# Side-chain swaps in a minibinder for a Corynebacterium carrier domain-containing protein

Target, a carrier domain-containing protein from Corynebacterium: MISPELASIIEEASGLEAEALTPDAKLRELGITSLSMIEIAVRAEDAFGVRLYDDVVYNLQTVGDLAAHIEAETDSPDGA

Starting minibinder: PTRADRYIIELIDFIDYLINDEGIDSPDLYELKNLLQRALQEDSTITKLRYAVKFANYLDSQYNNPIPRRVGREAQRDLDEEERAQ

Predicted structure:
Amino acid sequence: MISPELASIIEEASGLEAEALTPDAKLRELGITSLSMIEIAVRAEDAFGVRLYDDVVYNLQTVGDLAAHIEAETDSPDGA
Amino acid sequence: PTRADRYIIELIDFIDYLINDEGIDSPDLYELKNLLQRALQEDSTITKLRYAVKFANYLDSQYNNPIPRRVGREAQRDLDEEERAQ
């Protein structure tokens, strides 16, 4: 399951419908271009407060991989 | 304009150079130019620097050119400084 916020980011950058954005969906099979991936990465960094480096961005294969990476980067407990 | 604006403008100018002087008429370049022009409208310096870094690295990867390579390095340095200033 991907968050509605991430789904909106991907939809706006790619023109895909949110229903196509299943965790198993492969980014390149969805037709997401390198430029769209860059726009997605910037918007996700802004929205979730994470850093998505190019080597990570270009190695992600599925929508679920992207969502999991963002969750891992933002999954800090209440911390100082 | 800010340093972030300057980086973005340099990338736009580089794209114009590719199109006008090298005669490269690729749809990617027009799409990228449009995305960079939209990036200039961002209110956040950090957001502008994120765009500058990623699009500069894209242009360097496609054209192996010192202009976007330099811009990418400088923008990354500035982005790191902005994040450390927290």

Every structure and binding outcome here is a computed prediction, and none has been measured.

## E31Q/R38I/N57K

Q: The starting design is the template, meaning the best design so far. How does it fare with E31Q/R38I/N57K, in helices 2 and 3?

A: The variant ranks lower. Binder Q31 still rests against target L35, but I38 cannot replace the arginine's salt bridge to target E39, and K57 gives up the hydrogen bond to target D54. These polar losses probably outweigh a new contact between binder D28 and target L35.

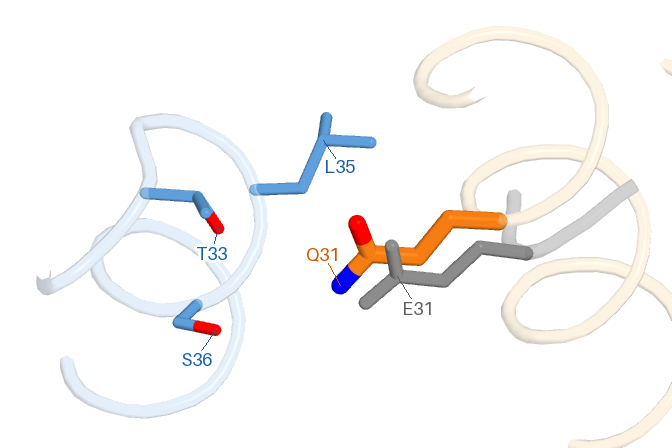
E31Q near target T33, L35 and S36, with the old side chain gray, the new one orange and target residues blue. Only one of the repeated predictions is pictured each time, with dashes for its possible hydrogen bonds; the description keeps to bonds found in a majority of the models.

## L32I/K54Y/N57A

Q: What happens with L32I/K54Y/N57A, in the same two helices?

A: It comes out far behind in the prediction, with no reliable placement on the target. In the template, binder K54 lays its carbon chain along target I38, A41 and V42, while its charged tip reaches target E45, D54 and the backbone of L52. Tyrosine lacks that charge, a plausible cause, though the other swaps also alter residues touching target L35 and D54.

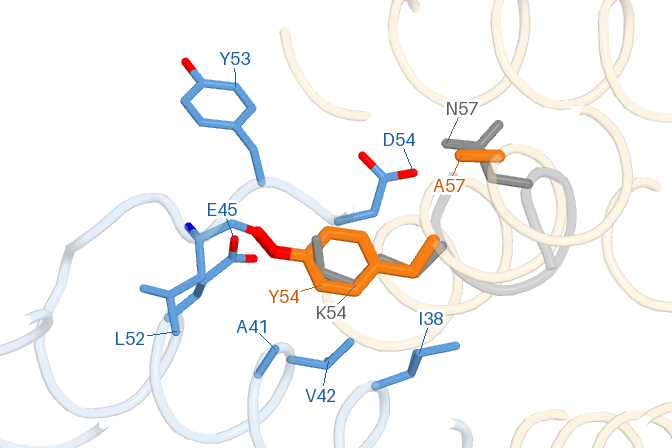
K54Y and N57A with target I38, V42, E45 and D54.

## K54E/F55D/Y58F

Q: How does K54E/F55D/Y58F, all in helix 3, compare?

A: The calculation strongly disfavors it, and its binding position is uncertain. Binder E54 puts a negative charge where lysine met acidic target residues, and D55 puts another where phenylalanine covered hydrophobic target I38. Both seem poor matches. Binder Y58, which lay against target L35 and I38, also loses its hydroxyl.

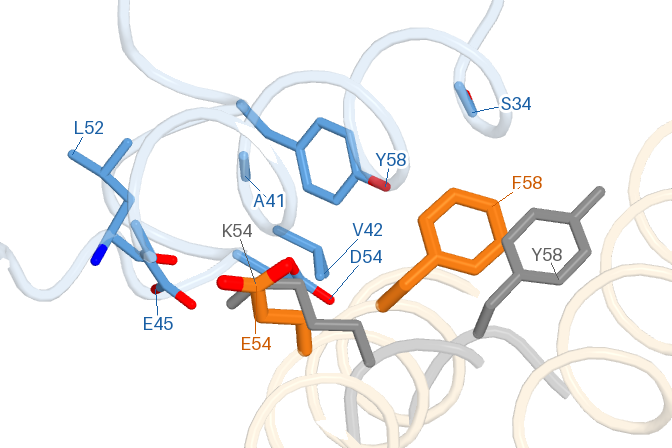
K54E and Y58F with target S34, V42, E45 and D54.

## Y51W/K54V/F55N

Q: Where does Y51W/K54V/F55N, also in helix 3, rank?

A: It ranks far lower, without a dependable docked structure. Binder V54 is short and uncharged, so it cannot reproduce the lysine's salt bridges. The aromatic residues that covered target V42 and I38 change too, so no single swap can be blamed.

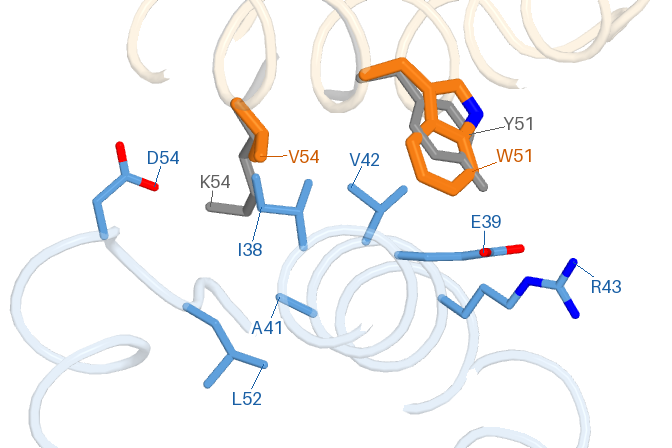
K54V and Y51W, laid onto the template's pose, with target I38, E39, V42 and D54.

## R38D/K54R

Q: What follows from R38D in helix 2 with K54R in helix 3?

A: The pair falls far behind in the prediction. Binder R54 keeps the lysine's polar partners but trades packing against target A41 and V42 for target L52. Binder D38 loses the salt bridge to target E39 and now shares its charge. Either the reversed charge or the bulkier arginine tip could be costly.

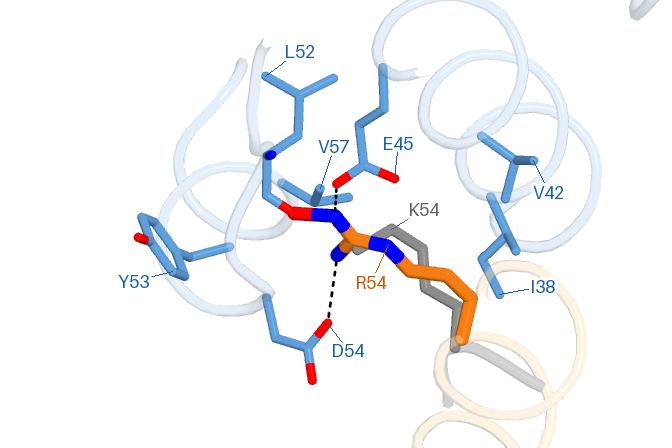
K54R with target I38, E45, L52 and D54.

## Y51R/K54R/F55V

Q: And Y51R/K54R/F55V, in helix 3?

A: This variant is heavily disfavored by the calculation. Binder R54 retains the lysine's contacts, while binder R51 pairs with target E39 and binder R38 loses that partner. The small V55 only grazes target I38, and binder R50 leaves target V42. The new salt bridge seems merely to replace an old one.

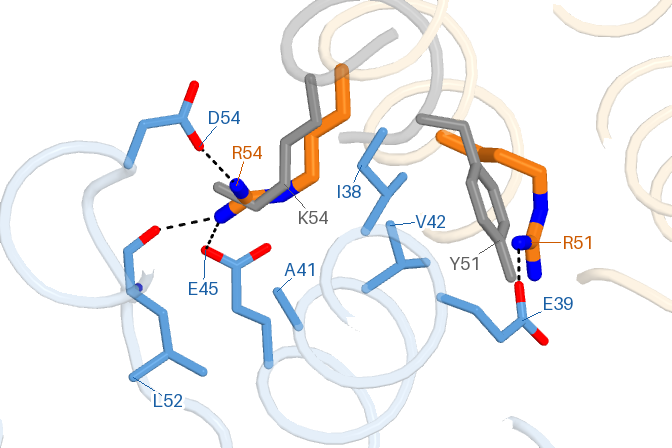
K54R and Y51R with target E39, V42, E45 and D54.

## R50M/K54R

Q: How does the helix 3 pair R50M/K54R do?

A: It ranks below the template. Binder M50 preserves packing against target V42 and E45 but cannot form salt bridges with target E45 and D46. Binder R54 sits near the like-charged target R51, and binder N57 loses its hydrogen bond. New bonds from binder E31 to target T33 and S36 apparently do not compensate.

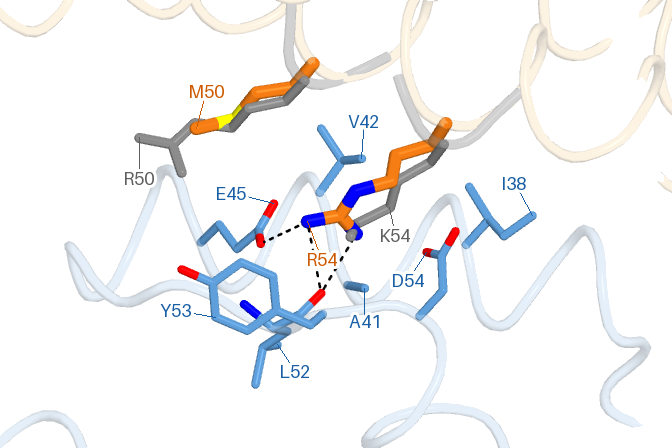
K54R and R50M with target V42, E45 and D54.

## E10Q/F55L/E83L

Q: What is the result of E10Q/F55L/E83L, in helices 1, 3 and 4?

A: It comes out ahead in the prediction and becomes the template. Binder L55 covers target I38 as phenylalanine did, and L83 replaces a salt bridge to target R51 with packing. Binder L35 gains contact with target E39, while Q10 lies outside the interface. Leucine may suit the carbon stretch of the target arginine, but no swap is tested alone.

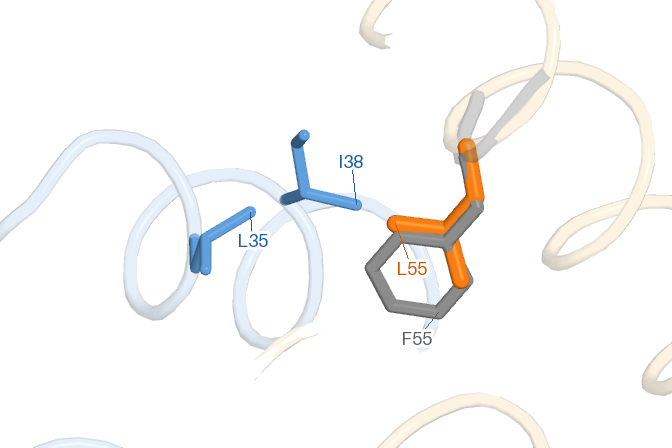
F55L with target L35 and I38.

## Y51W/N57L

Q: How does Y51W/N57L, in helix 3, compare?

A: It ranks about level, and the template stays. The larger binder W51 spans target E39 and V42, but binder L35 and R50 lose their respective packing against those residues. Binder L57 cannot hydrogen-bond to target D54. Gains and losses may cancel, and that bond appears dispensable here.

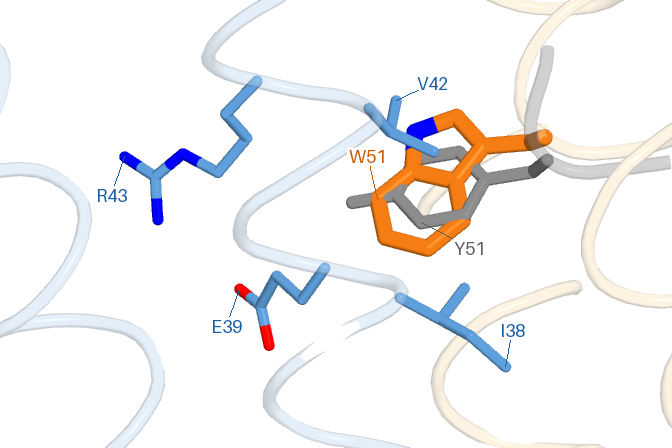
Y51W with target E39, V42 and R43.

## D5E/L32A

Q: What do D5E in helix 1 and L32A in helix 2 do?

A: The calculation favors this variant, which is the new template. Binder A32 still touches target L35, E5 is away from the interface, and binder E42 loses a salt bridge to target R43. The contacts do not explain the gain, though a smaller side chain may let target L35 settle more comfortably.

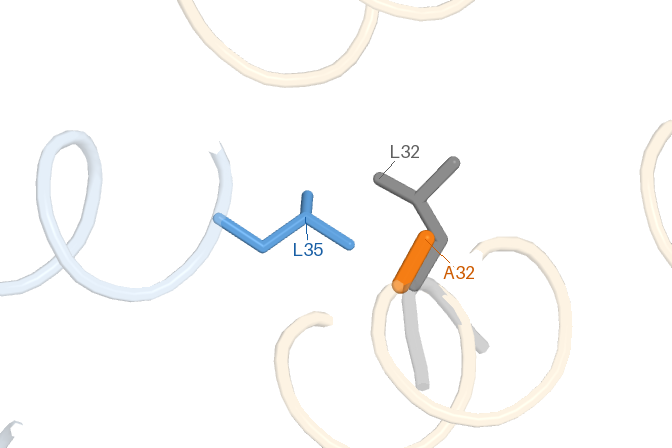
L32A with target L35.

## D28Q/L35I/Y51R

Q: Where does D28Q/L35I/Y51R, in helices 2 and 3, land?

A: It lands behind in the prediction. Binder Q28 gains packing against target L35, but the branched binder I35 loses touch with target E39. Binder R51 again pairs with target E39 as binder R38 lets go, suggesting that the arginines compete. Binder K54 also loses contact with target A41.

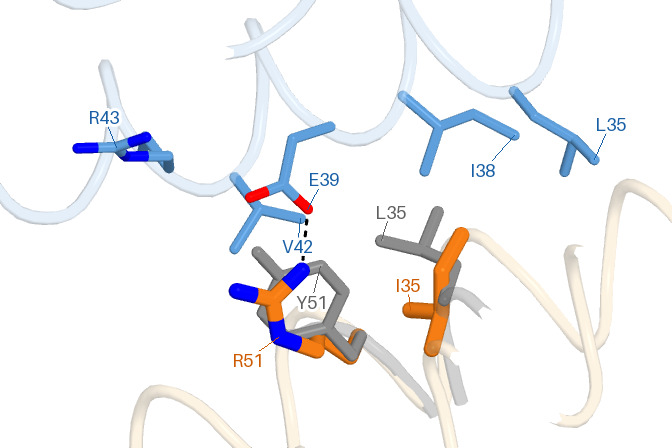
Y51R and L35I with target I38, E39 and V42.

## E31R/T47G/L83T

Q: How does E31R/T47G/L83T, in helices 2, 3 and 4, fare?

A: It ranks lower. Binder R31 trades a hydrogen bond with target T33 for bonds to target S36, E39 and the backbone of A13. However, target D46 loses both its hydrogen bond from binder T47 and its salt bridge from binder R50, and T83 hardly reaches target R51. Those losses, or glycine's tendency to loosen helices, may dominate.

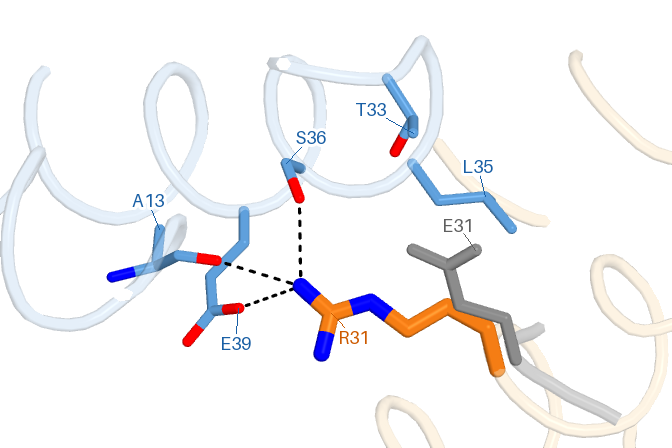
E31R with target A13, T33, S36 and E39.

## D13N/P27A/E81R

Q: What about D13N/P27A/E81R, in helices 1, 2 and 4?

A: The prediction is essentially unchanged, so the template is kept. None of these binder positions holds a lasting contact with the target, before or after. Binder K54 loses its salt bridge to target E45, which suggests that this particular pairing is optional.

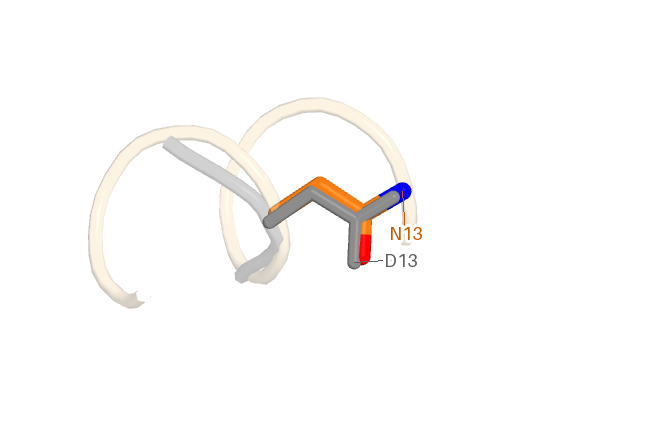
D13N, with no target residue close enough to draw.

## L55A/Y58F/L83E

Q: How does L55A/Y58F/L83E, in helices 3 and 4, rank?

A: It ranks much lower. Binder A55 scarcely reaches target I38, and binder L35 shifts from target E39 to I38. Binder F58 keeps the tyrosine's contacts with target S34, L35 and I38, while E83 restores the salt bridge to target R51. Losing the hydroxyl or the leucine packing may matter, but the contacts hardly explain so large a drop.

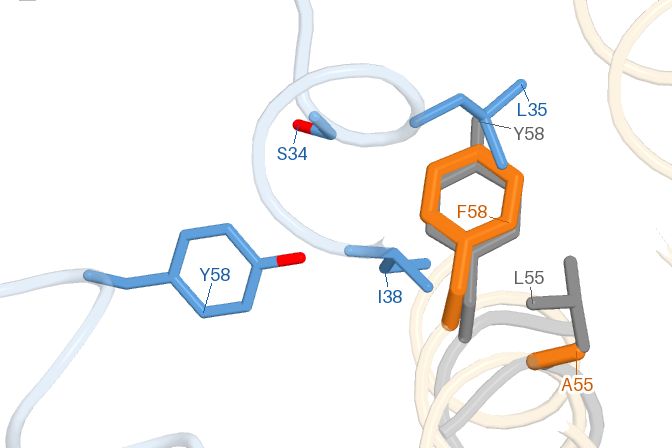
Y58F and L55A with target S34, L35 and I38.

## R50K/L55S/N65D

Q: What comes of R50K/L55S/N65D, in helix 3 and a loop?

A: It ranks higher and takes over as the template. Binder K50 keeps the salt bridges to target E45 and D46 without arginine's closeness to target R51, probably easing repulsion. Binder S55 only brushes target I38, but binder L35 now reaches it, and binder E31 and Y51 gain packing against target T33 and E39, respectively. Binder D65 is off the interface, and K54's bridge to target E45 drops out. Position 55 apparently need not be large.

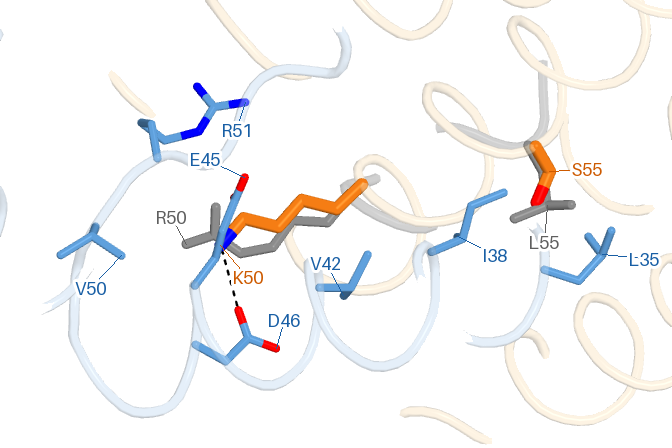
R50K and L55S with target I38, E45, D46 and R51.

## D28N/E31L/L79I

Q: How does D28N/E31L/L79I, in helices 2 and 4, do?

A: It trails far behind in the prediction. Binder L31 still meets target L35 but loses the glutamate's hydrogen bond and packing with target T33, the likeliest cost. Binder N28 gains contact with target L35, I79 stays at the fringe of target R51, and binder K54 regains target E45.

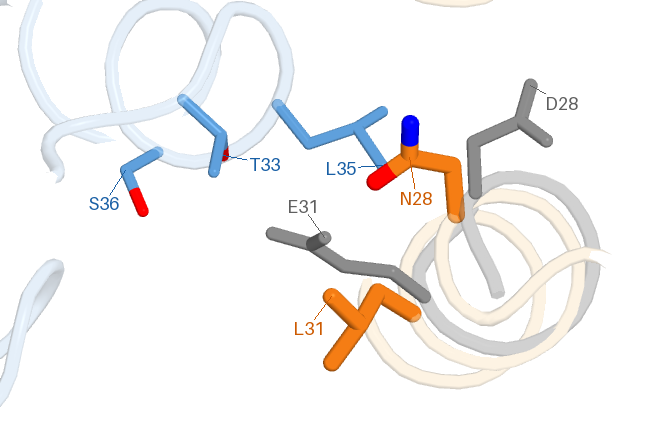
E31L and D28N with target T33, L35 and S36.

## A32L/T47L/Y58L

Q: What happens with A32L/T47L/Y58L, in helices 2 and 3?

A: The calculation disfavors it by a wide margin. Binder L47 touches target D46 but cannot hydrogen-bond to it, and L58 exchanges target L35 for I38. Binder L32 still meets target L35, while neighboring binder E31 loses target T33. Added bulk at position 32 may push helix 2 out of place.

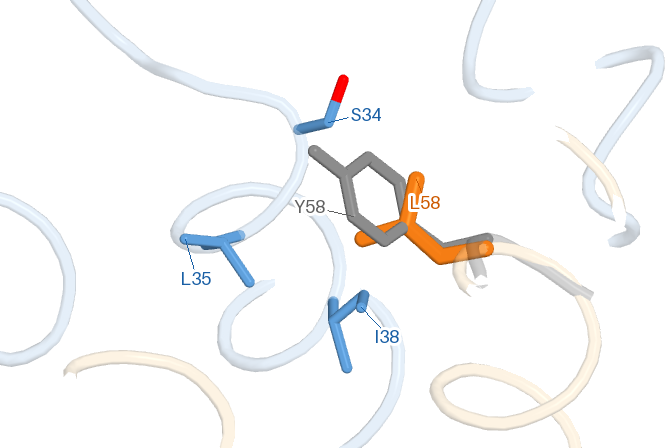
Y58L with target S34, L35 and I38.

## I19L/E22R/K50R

Q: How do I19L/E22R in helix 1 and K50R in helix 3 fare together?

A: The variant ranks lower. Neither helix 1 position engages the target. Binder R50 keeps the salt bridges but again approaches target R51, consistent with repulsion. Binder L35 and Y51 lose packing against target E39, and new salt bridges from binder K54 and D80 to target E45 and R51 seem insufficient to compensate.

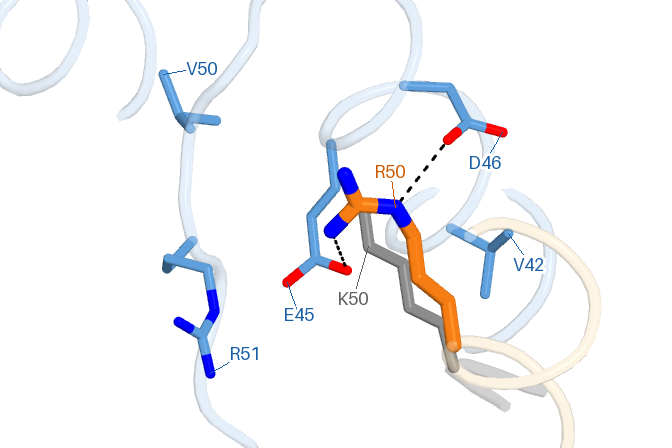
K50R with target E45, D46 and R51.

## A32V/N57H

Q: What is the effect of A32V in helix 2 with N57H in helix 3?

A: The pair comes out well behind in the prediction, a large drop. Binder H57 keeps the hydrogen bond to target D54 and V32 still touches target L35, though binder E31 loses packing against target T33. So small a contact change explains little. Crowding by valine, which also suits helices less than alanine, is a possibility.

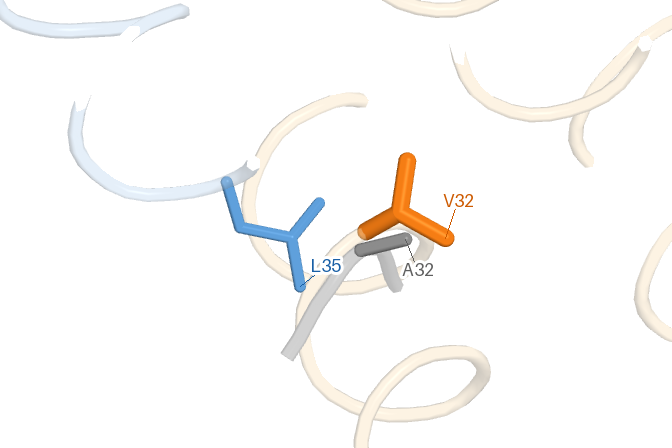
A32V with target L35.

## The best design and what the target wants

The best design carries D5E/E10Q/L32A/R50K/F55S/N65D/E83L. It ranks far higher than the start, and its interface is predicted with confidence.

Final minibinder: PTRAERYIIQLIDFIDYLINDEGIDSPDLYEAKNLLQRALQEDSTITKLKYAVKSANYLDSQYNDPIPRRVGREAQRDLDEELRAQ

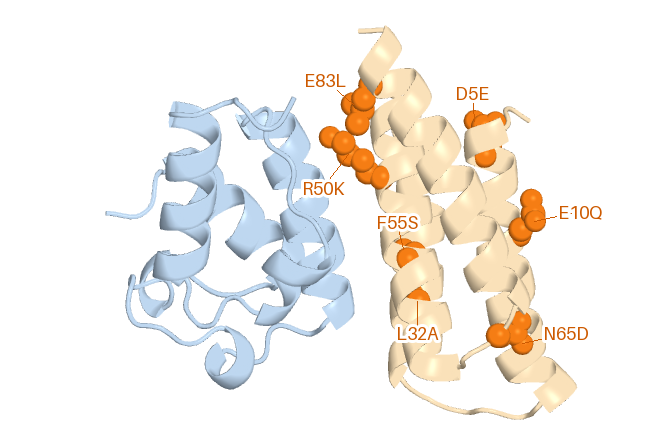
The final complex, with the target pale blue, the binder pale orange and side chains that differ from the start as orange spheres.

The predictions favor a binder that covers target L35, I38 and V42 and offers positive charge to the surrounding acids. On binder helix 3, K54 appears central, with a carbon chain for the hydrophobic patch and an amine for target D54 and the backbone of L52. Every variant replacing it ranks lower, even with arginine. Lysine is also favored at binder position 50, reaching target E45 and D46 while avoiding target R51. Binder T47 supplies a hydrogen bond to target D46, and binder Y58 covers target S34 and L35. Binder position 51 accepts either tyrosine or tryptophan over target V42.

On binder helix 2, the predictions favor E31 for bonding to target T33, a small A32 beside target L35, leucine at 35 against target I38 and E39, and R38 paired with target E39. Binder positions 55 and 57 are less clear-cut, since some variants do without their contacts.

The calculations argue against acidic residues at binder positions 38 and 54, bulk at 32, replacing Y58, and an arginine at 51 competing for target E39. Because every variant combines swaps, each of these preferences remains an inference.